# Nanobody substitutions against a Micromonosporaceae NIPSNAP domain

The target is a NIPSNAP domain-containing protein from Micromonosporaceae, and the sequence used may be one domain of it. The site comprises a β-strand, an adjacent helical stretch and nearby loops. All structures and binding effects described here come from computation, not measurement.

Target sequence: MITCVVHYTIDPEQIAAFERFAREWMRLVAKHGGVHHGYFLPAEGASDKAEALFSFESLAAYERYRALFGHDPEFVAADRIRDESKCVVRYERTFMRPLLPAG

Starting nanobody (VHH): QVQLQESGGGLVQAGSSLRLACAATGSISSIYSMGWYRQAPGKQRGMVAIILNNGNTNYADSVKGRFTISRDNAKNTVYLQMNSLKPEDTATYYCHAEISTRNGRTYVNAFYWGQGTQVTVSS

Folding the sequences together gives this model.
């Protein structure tokens, strides 16, 4: 299992649009074989930082999922929320080995 | 640092054509997508057309069949061919790019916007 950790720099004035974007992405990750661990939004500290974590069985599974981007209408619609609102300034991805609590 | 420069806007009659161009310059590692958004006064900025690095294109319903996006990878330039222009197409057209850079083990994606080019379509 591999976890993608996403570090967002967002526009705080567009937090509502970022929340709509995040809800679509959580659904789409689950629909396509991943496990989304949630989005974490500003509360105390910097107002322009958010985090998201999601996992796939392997990098190969993640790459198959990425092949749907720009092709699937639902991914296109999610990207339009982000880009029309300008809610995301940039994001960074790192891939980490998860060490999760026992389930 | 990345800059986007639009060109090709102007005032035209309804039914005419225009071709917009947007060149990306600067420290460009990988262009994930490029495209065009437009905004008329009092309206929200809306997607017109985008092209991804895999060649996939997406168009707003209002421009399908009339507008065509294409890319010249050697020049990091995207073109928007706008045919059968209507007064409703009047807007400021903004180039948009998503650029991916690898920094060690981290993938950084950033979004860039041009300054905009005006397209005015008179009846």
């Amino acid at each position: 299992m591999i976890t993608c950790v996403v570090h967002y720099t967002i526009d705080p004035e567009q937090i509502a649009a970022f929340e709509r974007f995040a809800r679509e992405w959580m659904r789409l990750v689950a629909k396509h074989g991943g496990v989304h661990h949630g989005y974490f939004l500003p509360a105390e500290g910097a107002s322009d930082k958010a985090e998201a974590l999601f996992s796939f069985e392997s990098l190969a599974a993640y790459e198959r999922y990425r092949a749907l981007f720009g092709h699937d209408p639902e991914f296109v619609a999610a990207d339009r929320i982000r880009d029309e609102s300008k809610c995301v300034v940039r994001y960074e991805r790192t891939f980490m080995r998860p060490l999760l609590p026992a389930g | 640092q990345v800059q986007l420069q639009e060109s090709g806007g102007g005032l035209v009659q309804a039914g005419s054509s225009l071709r917009l161009a947007c060149a990306a310059t600067g420290s460009i590692s990988s262009i994930y997508s490029m495209g065009w958004y437009r905004q008329a006064p009092g309206k929200q900025r809306g997607m017109v057309a985008i092209i991804l690095n895999n060649g996939n294109t997406n168009y707003a319903d209002s421009v399908k069949g009339r507008f065509t996006i294409s890319r010249d990878n050697a020049k990091n330039t995207v073109y928007l061919q706008m045919n059968s222009l209507k007064p409703e197409d009047t807007a400021t057209y903004y180039c948009h790019a998503e650029i991916s850079t690898r920094n060690g083990r981290t993938y950084v994606n950033a979004f860039y916007w041009g300054q905009g080019t005006q397209v005015t379509v008179s009846s």

Numbering is sequential along each chain and follows no antibody scheme. Initially, the nanobody's CDR3 pairs backbone to backbone with target Val89, Tyr91 and Arg93. CDR2 rests against target Gly70 and Val76, and the framework meets target Arg80, Asp83, Glu84 and Lys86. Each design adds substitutions to the working design, the best nanobody so far.

## The target strand and its surroundings

The first design combines N54K and N109D. CDR2 Asn54 grazes target Phe69, while CDR3 Asn109 packs against target Tyr91 and hydrogen-bonds to it through both backbone and side chain. Predicted affinity declines sharply from that of the working design. Lys54 finds no stable partner. Asp109 gains a salt bridge to target Arg93 but loses the side-chain bond to Tyr91. Nanobody Glu98 also switches from target Arg82 to Arg66, and packing on target Asp83 and Glu84 diminishes. These losses may outweigh the gains, though neither substitution is isolated.

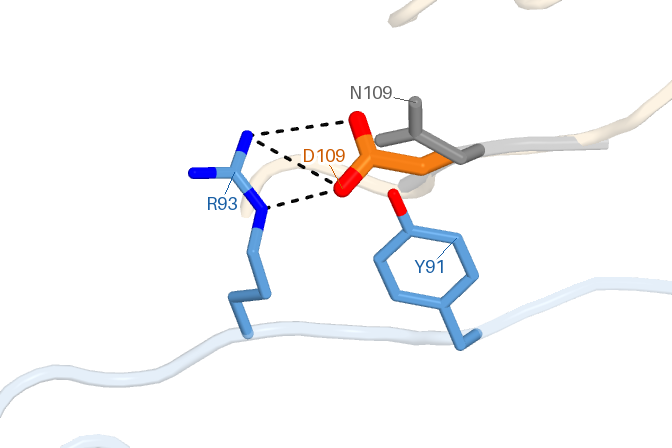
N109D beside target Tyr91 and Arg93, with the old side chain in gray, the new one in orange and target residues in blue. These views use one predicted model apiece and draw its polar contacts as dashes; some don't hold up in repeat predictions, and the text doesn't count them.

V108K replaces a CDR3 valine that packs against target Glu92. Modelled affinity is greatly decreased, and no reliable binding arrangement emerges. Despite the nearby acid, a flexible lysine may be a poor replacement for a β-branched residue that favors strand geometry.

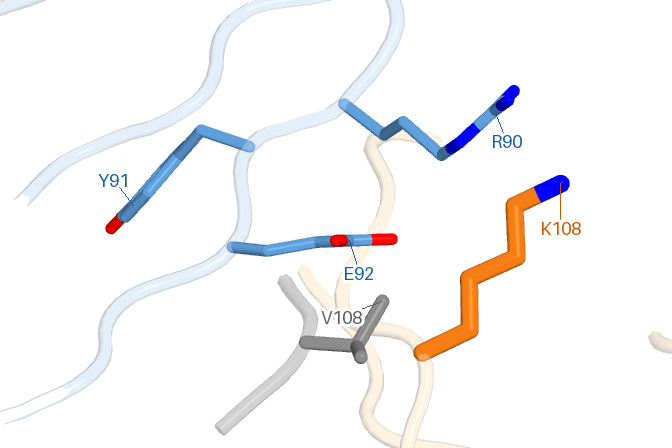
V108K near target Arg90, Tyr91 and Glu92, with the variant superimposed on the earlier design's pose.

Y32F removes the hydroxyl from a CDR1 tyrosine that only brushes target Arg66 and Phe69. Predicted binding persists essentially unchanged, and the tyrosine is retained. Phe32 packs on Arg66, apparently to little benefit.

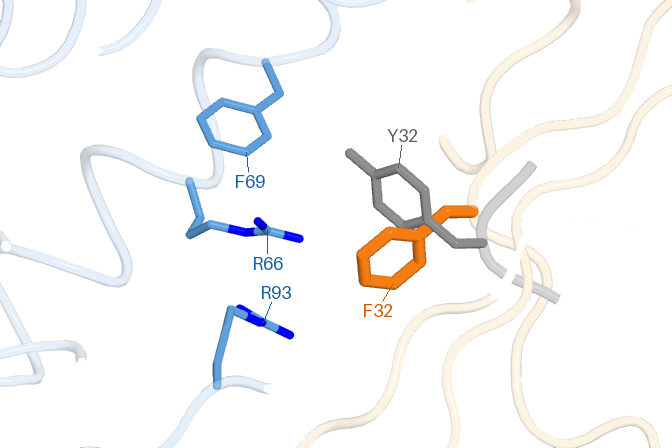
Y32F with target Arg66, Phe69 and Arg93.

The next design pairs L52T with F111P. CDR2 Leu52 lies against target Gly70. CDR3 Phe111 packs among target Arg82, Val88, Val89 and Tyr91 and bonds to the Val89 backbone. The pair is predicted to weaken binding greatly, and the complex cannot be modelled with confidence. Proline lacks both the aromatic ring and a backbone NH for strand pairing, making it the likelier cause, although Thr52 may contribute.

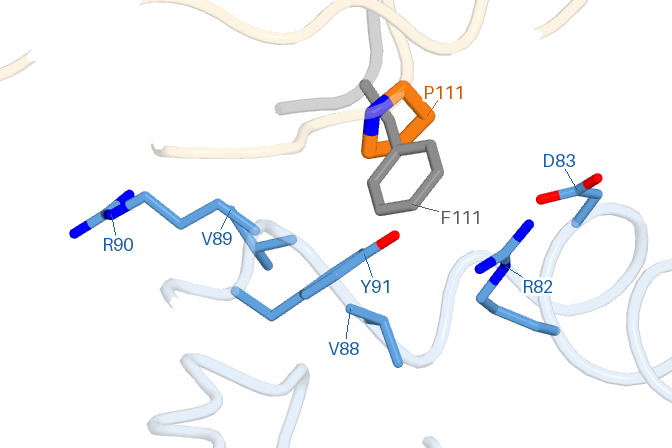
F111P with target Arg82, Asp83 and Val88 through Tyr91.

S100E alters a CDR3 serine that has no consistent target contact. This nanobody is expected to bind much more strongly and becomes the working design. Glu100 forms a salt bridge with target Arg93, while nanobody Thr106 loses its packing on target Glu92. The longer, acidic side chain probably succeeds by reaching a positive charge from a previously unused position.

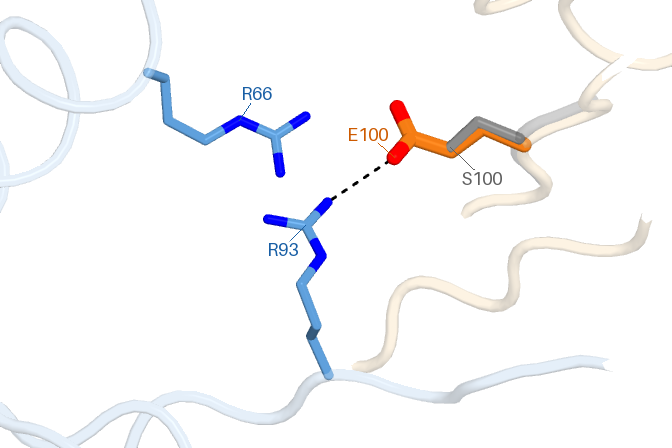
S100E with target Arg66 and Arg93.

## The edges of the interface

N58D and R105D are assessed together. CDR2 Asn58 packs on target Val76, and CDR3 Arg105 skims target Arg93, Thr94 and Phe95. The variant is predicted to bind less strongly than the working design. Asp58 trades the Val76 contact for a salt bridge to target Arg80, and Asp105 remains marginal. The new ion pair may not repay the lost packing, but the two effects cannot be separated.

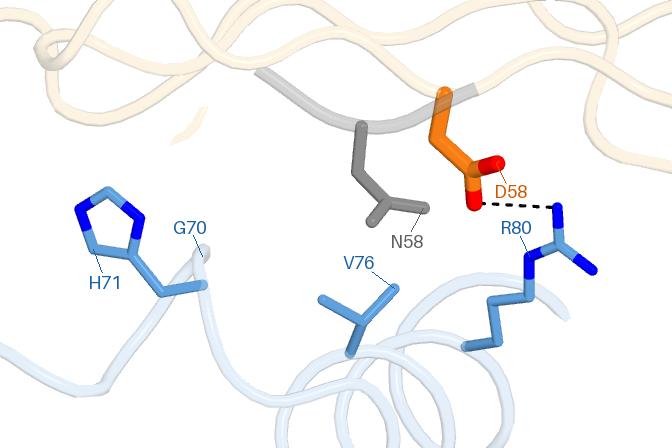
N58D with target Gly70, His71, Val76 and Arg80.

A110T enlarges a CDR3 alanine in slight contact with target Val89 and Arg90. Computed affinity shows no real departure from the working design, which stays as it is. Thr110 packs on Arg90, a contact that seems to add little.

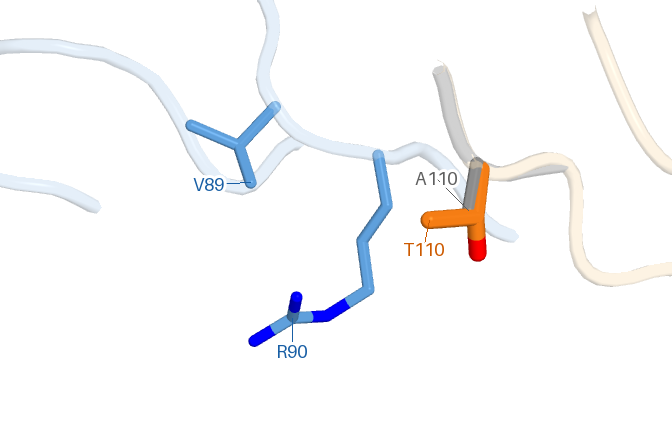
A110T with target Val89 and Arg90.

Y32W returns to the CDR1 tyrosine that brushes target Arg66 and Phe69. Predicted affinity roughly matches the working design, and the substitution is not kept. Trp32 packs on both residues, suggesting that extra contact here matters little.

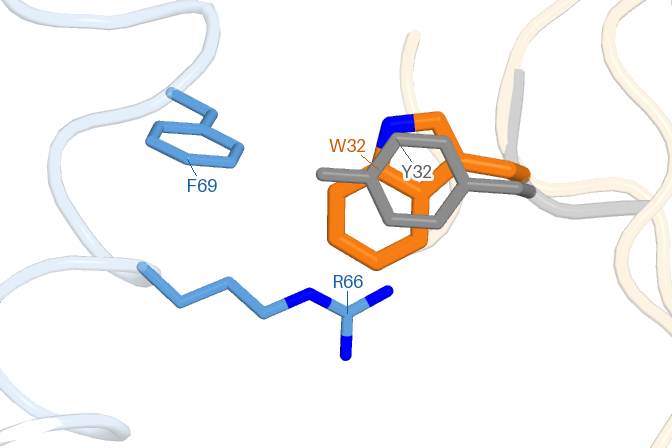
Y32W with target Arg66 and Phe69.

N54L and T106K replace two lightly engaged residues: Asn54 near target Phe69, and Thr106 near target Glu92, Arg93 and Thr94. Modelled binding deteriorates. Leu54 only grazes target His71, whereas Lys106 packs on Glu92 and Thr94 and forms a salt bridge with Glu92. Nanobody Asn56 also gains a bond to the target Gly70 backbone. These contacts do not explain the decline.

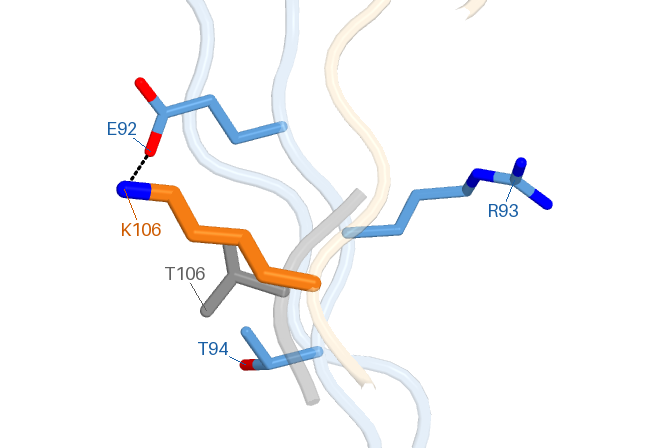
T106K with target Glu92, Arg93 and Thr94.

## The helical face and adjoining loop

N58M is combined with E98N. Asn58 packs on target Val76, and CDR3 Glu98 forms a salt bridge with target Arg82 and a hydrogen bond with target Tyr91. The pair greatly weakens predicted binding. Met58 makes only glancing contact with target Arg80 and Glu84, and Asn98 with target Arg82 and Asp83. Nanobody Asn109 also loses its side-chain bond to Tyr91. Disruption of this polar network plausibly adds to the loss of Val76 packing.

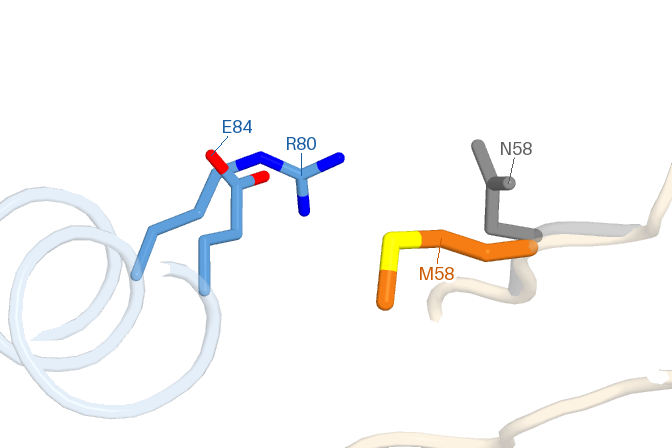
N58M with target Arg80 and Glu84, with the earlier nanobody superimposed on the new pose.

N54D and N56I both lie in CDR2. Asn54 grazes target Phe69, while Asn56 bonds to the Phe69 backbone and packs on target Gly70. The computed complex binds more strongly, and both substitutions enter the working design. Asp54 hydrogen-bonds to target His71, Ile56 packs against that histidine, and nanobody Asn58 gains a bond to the Gly70 backbone. A hydrogen-bond acceptor beside a nonpolar side chain appears to suit the imidazole ring, though the credit cannot be divided.

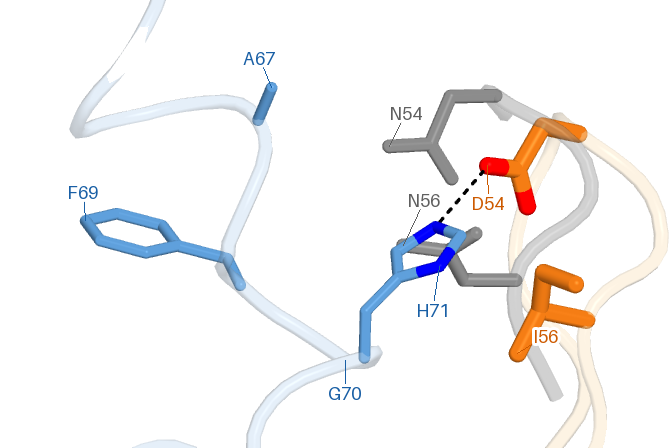
N54D and N56I with target Ala67, Phe69, Gly70 and His71.

D54L and F111S alter the aspartate bonded to target His71 and the phenylalanine packed among target Arg82, Val88, Arg90 and Tyr91. The variant is expected to bind far less strongly. Leu54 has no lasting contact, and Ser111 keeps the backbone bond to target Val89 but none of the packing. Nanobody His96 loses its packing on target Asp83, and Glu98 sits close to that like charge. Strand pairing alone seems unable to offset the combined losses.

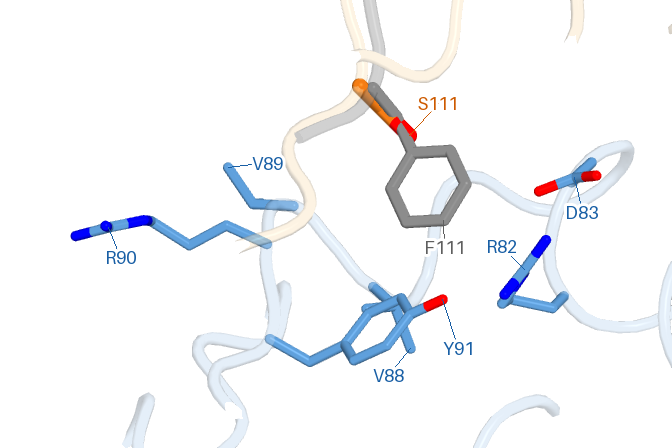
F111S with target Arg82, Asp83 and Val88 through Tyr91.

H96R is paired with A110T in CDR3. His96 packs on target Asp83, and Ala110 lightly touches target Val89 and Arg90. Predicted affinity improves, and both substitutions are carried forward. Arg96 keeps the packing and adds a salt bridge to Asp83, although it lies near the like-charged target Arg82, whose bridge to nanobody Glu98 is lost. Thr110 again packs on Arg90. Because A110T alone made little difference earlier, Arg96 is the probable source of the gain.

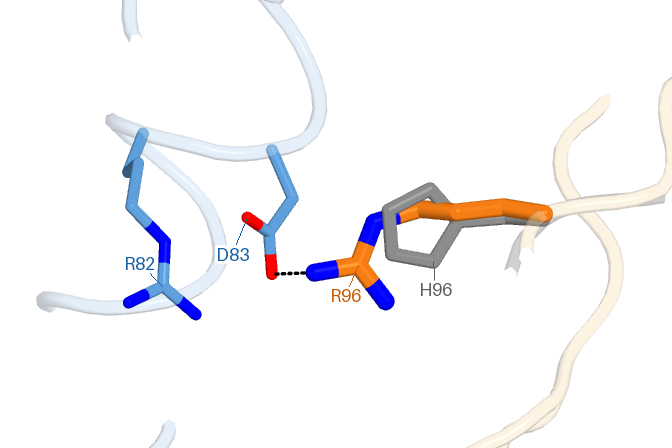
H96R with target Arg82 and Asp83.

Y32V and L52V shrink the tyrosine near target Arg66 and Phe69 and the leucine on target Gly70. Modelled affinity is about the same, and neither is adopted. Val32 has no steady partner, Val52 just reaches Gly70, and framework Tyr37 gains a hydrogen bond to target Asp83. Bulk at these two positions appears dispensable.

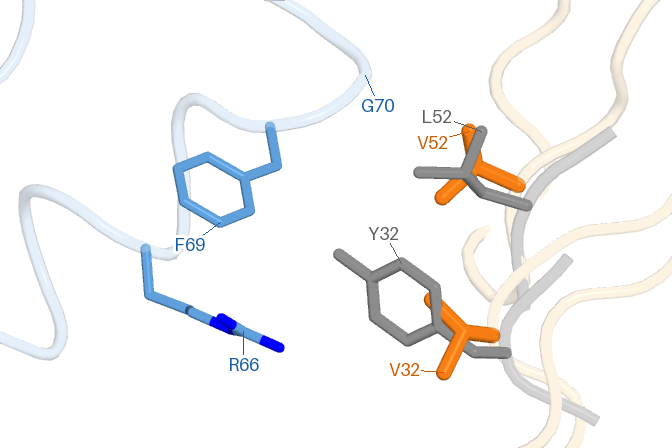
Y32V and L52V with target Arg66, Phe69 and Gly70.

I56G accompanies N58D. Ile56 covers target Gly70 and His71, while Asn58 bonds to the Gly70 backbone and packs on target Val76. Predicted binding deteriorates. Gly56 and Asp58 keep only faint contact with His71 and Val76, respectively. Glycine offers no side chain for packing, and aspartate lacks the amide donor, so both may loosen CDR2.

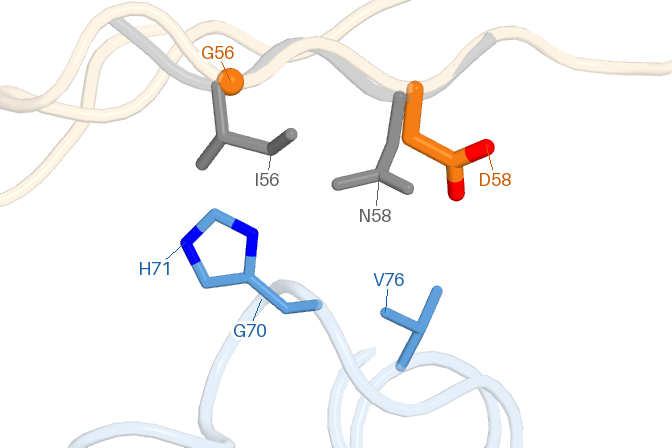
I56G and N58D with target Gly70, His71 and Val76.

I56F and F111R replace the isoleucine on target Gly70 and His71 and the phenylalanine that packs on target Arg82, Val88 and Tyr91 and pairs with Val89. They are predicted to weaken binding greatly. Phe56 preserves the loop contacts. Arg111 forms salt bridges with target Asp79 and Asp83, but sits near Arg82 and gives up both its packing and the strand bond. Framework contacts with target Glu84 also disappear. Position 111 is the likelier cause, consistent with the other designs lacking its phenylalanine.

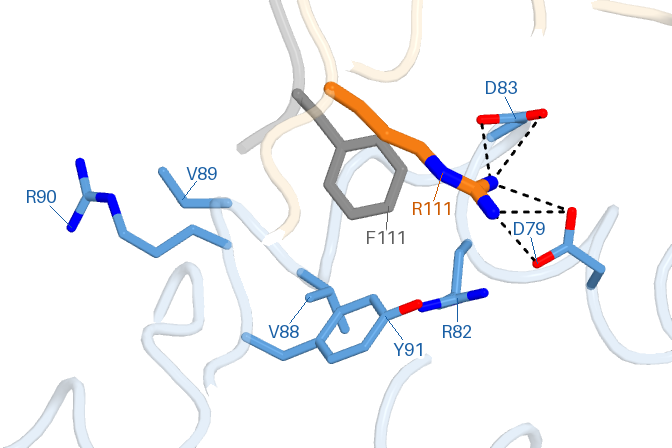
F111R with target Asp79, Arg82, Asp83 and Val88 through Tyr91.

Y32K and N58S replace the tyrosine beside target Arg66 and Phe69 and the asparagine engaging target Gly70 and Val76. This nanobody is expected to bind more weakly than the working design. Lys32 makes no stable contact, and Ser58 loses the Gly70 bond and scarcely reaches Val76. A salt bridge that nanobody Glu100 makes to target Arg66 in the working design also disappears. Serine may be too short, and lysine may disturb the charges around Arg66.

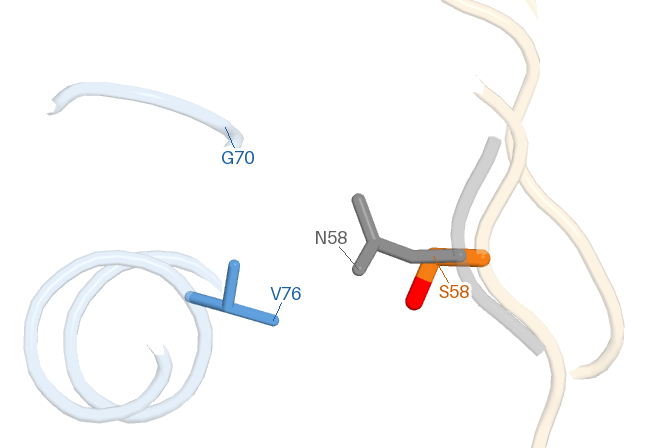
N58S with target Gly70 and Val76.

## The complete interface

The best design carries N54D, N56I, H96R, S100E and A110T. It is predicted to bind much more strongly than the starting nanobody, with a confidently modelled interface.

Final nanobody: QVQLQESGGGLVQAGSSLRLACAATGSISSIYSMGWYRQAPGKQRGMVAIILNDGITNYADSVKGRFTISRDNAKNTVYLQMNSLKPEDTATYYCRAEIETRNGRTYVNTFYWGQGTQVTVSS

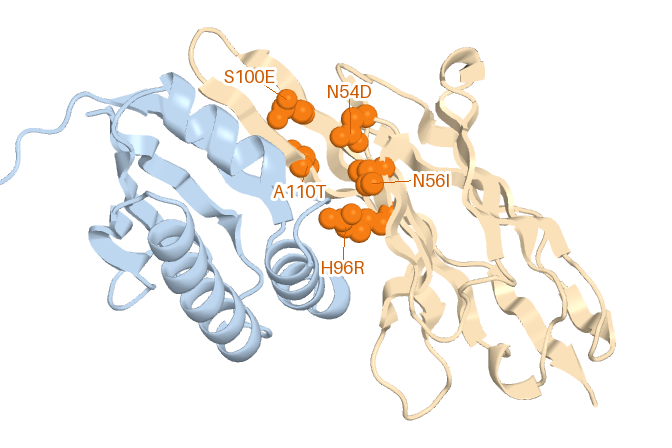
The final complex, with the target in pale blue, the nanobody in pale orange and side chains that differ from the start as orange spheres.

The predictions favor a CDR3 that pairs with the target strand at Val89, Tyr91 and Arg93. They support keeping nanobody Val108 against target Glu92, Glu98 and Asn109 bonded to target Tyr91, and aromatic Phe111 among target Arg82, Val88 and Tyr91. The clearest gain is an acid at nanobody position 100, within reach of target Arg93 and Arg66. Arginine at position 96, facing target Asp83, also appears favorable.

In CDR2, the preferred combination is an acceptor at 54 and a hydrophobic side chain at 56, both on target His71, with Asn58 on target Gly70 and Val76. Positions 32 and 110 tolerate the uncharged replacements tried, as does 52 with valine.

The models argue against lysine at 108 and against replacing Phe111 or Asn58, although the latter two were only changed alongside other substitutions. Above all, they disfavor salt bridges obtained at the expense of existing packing or hydrogen bonds.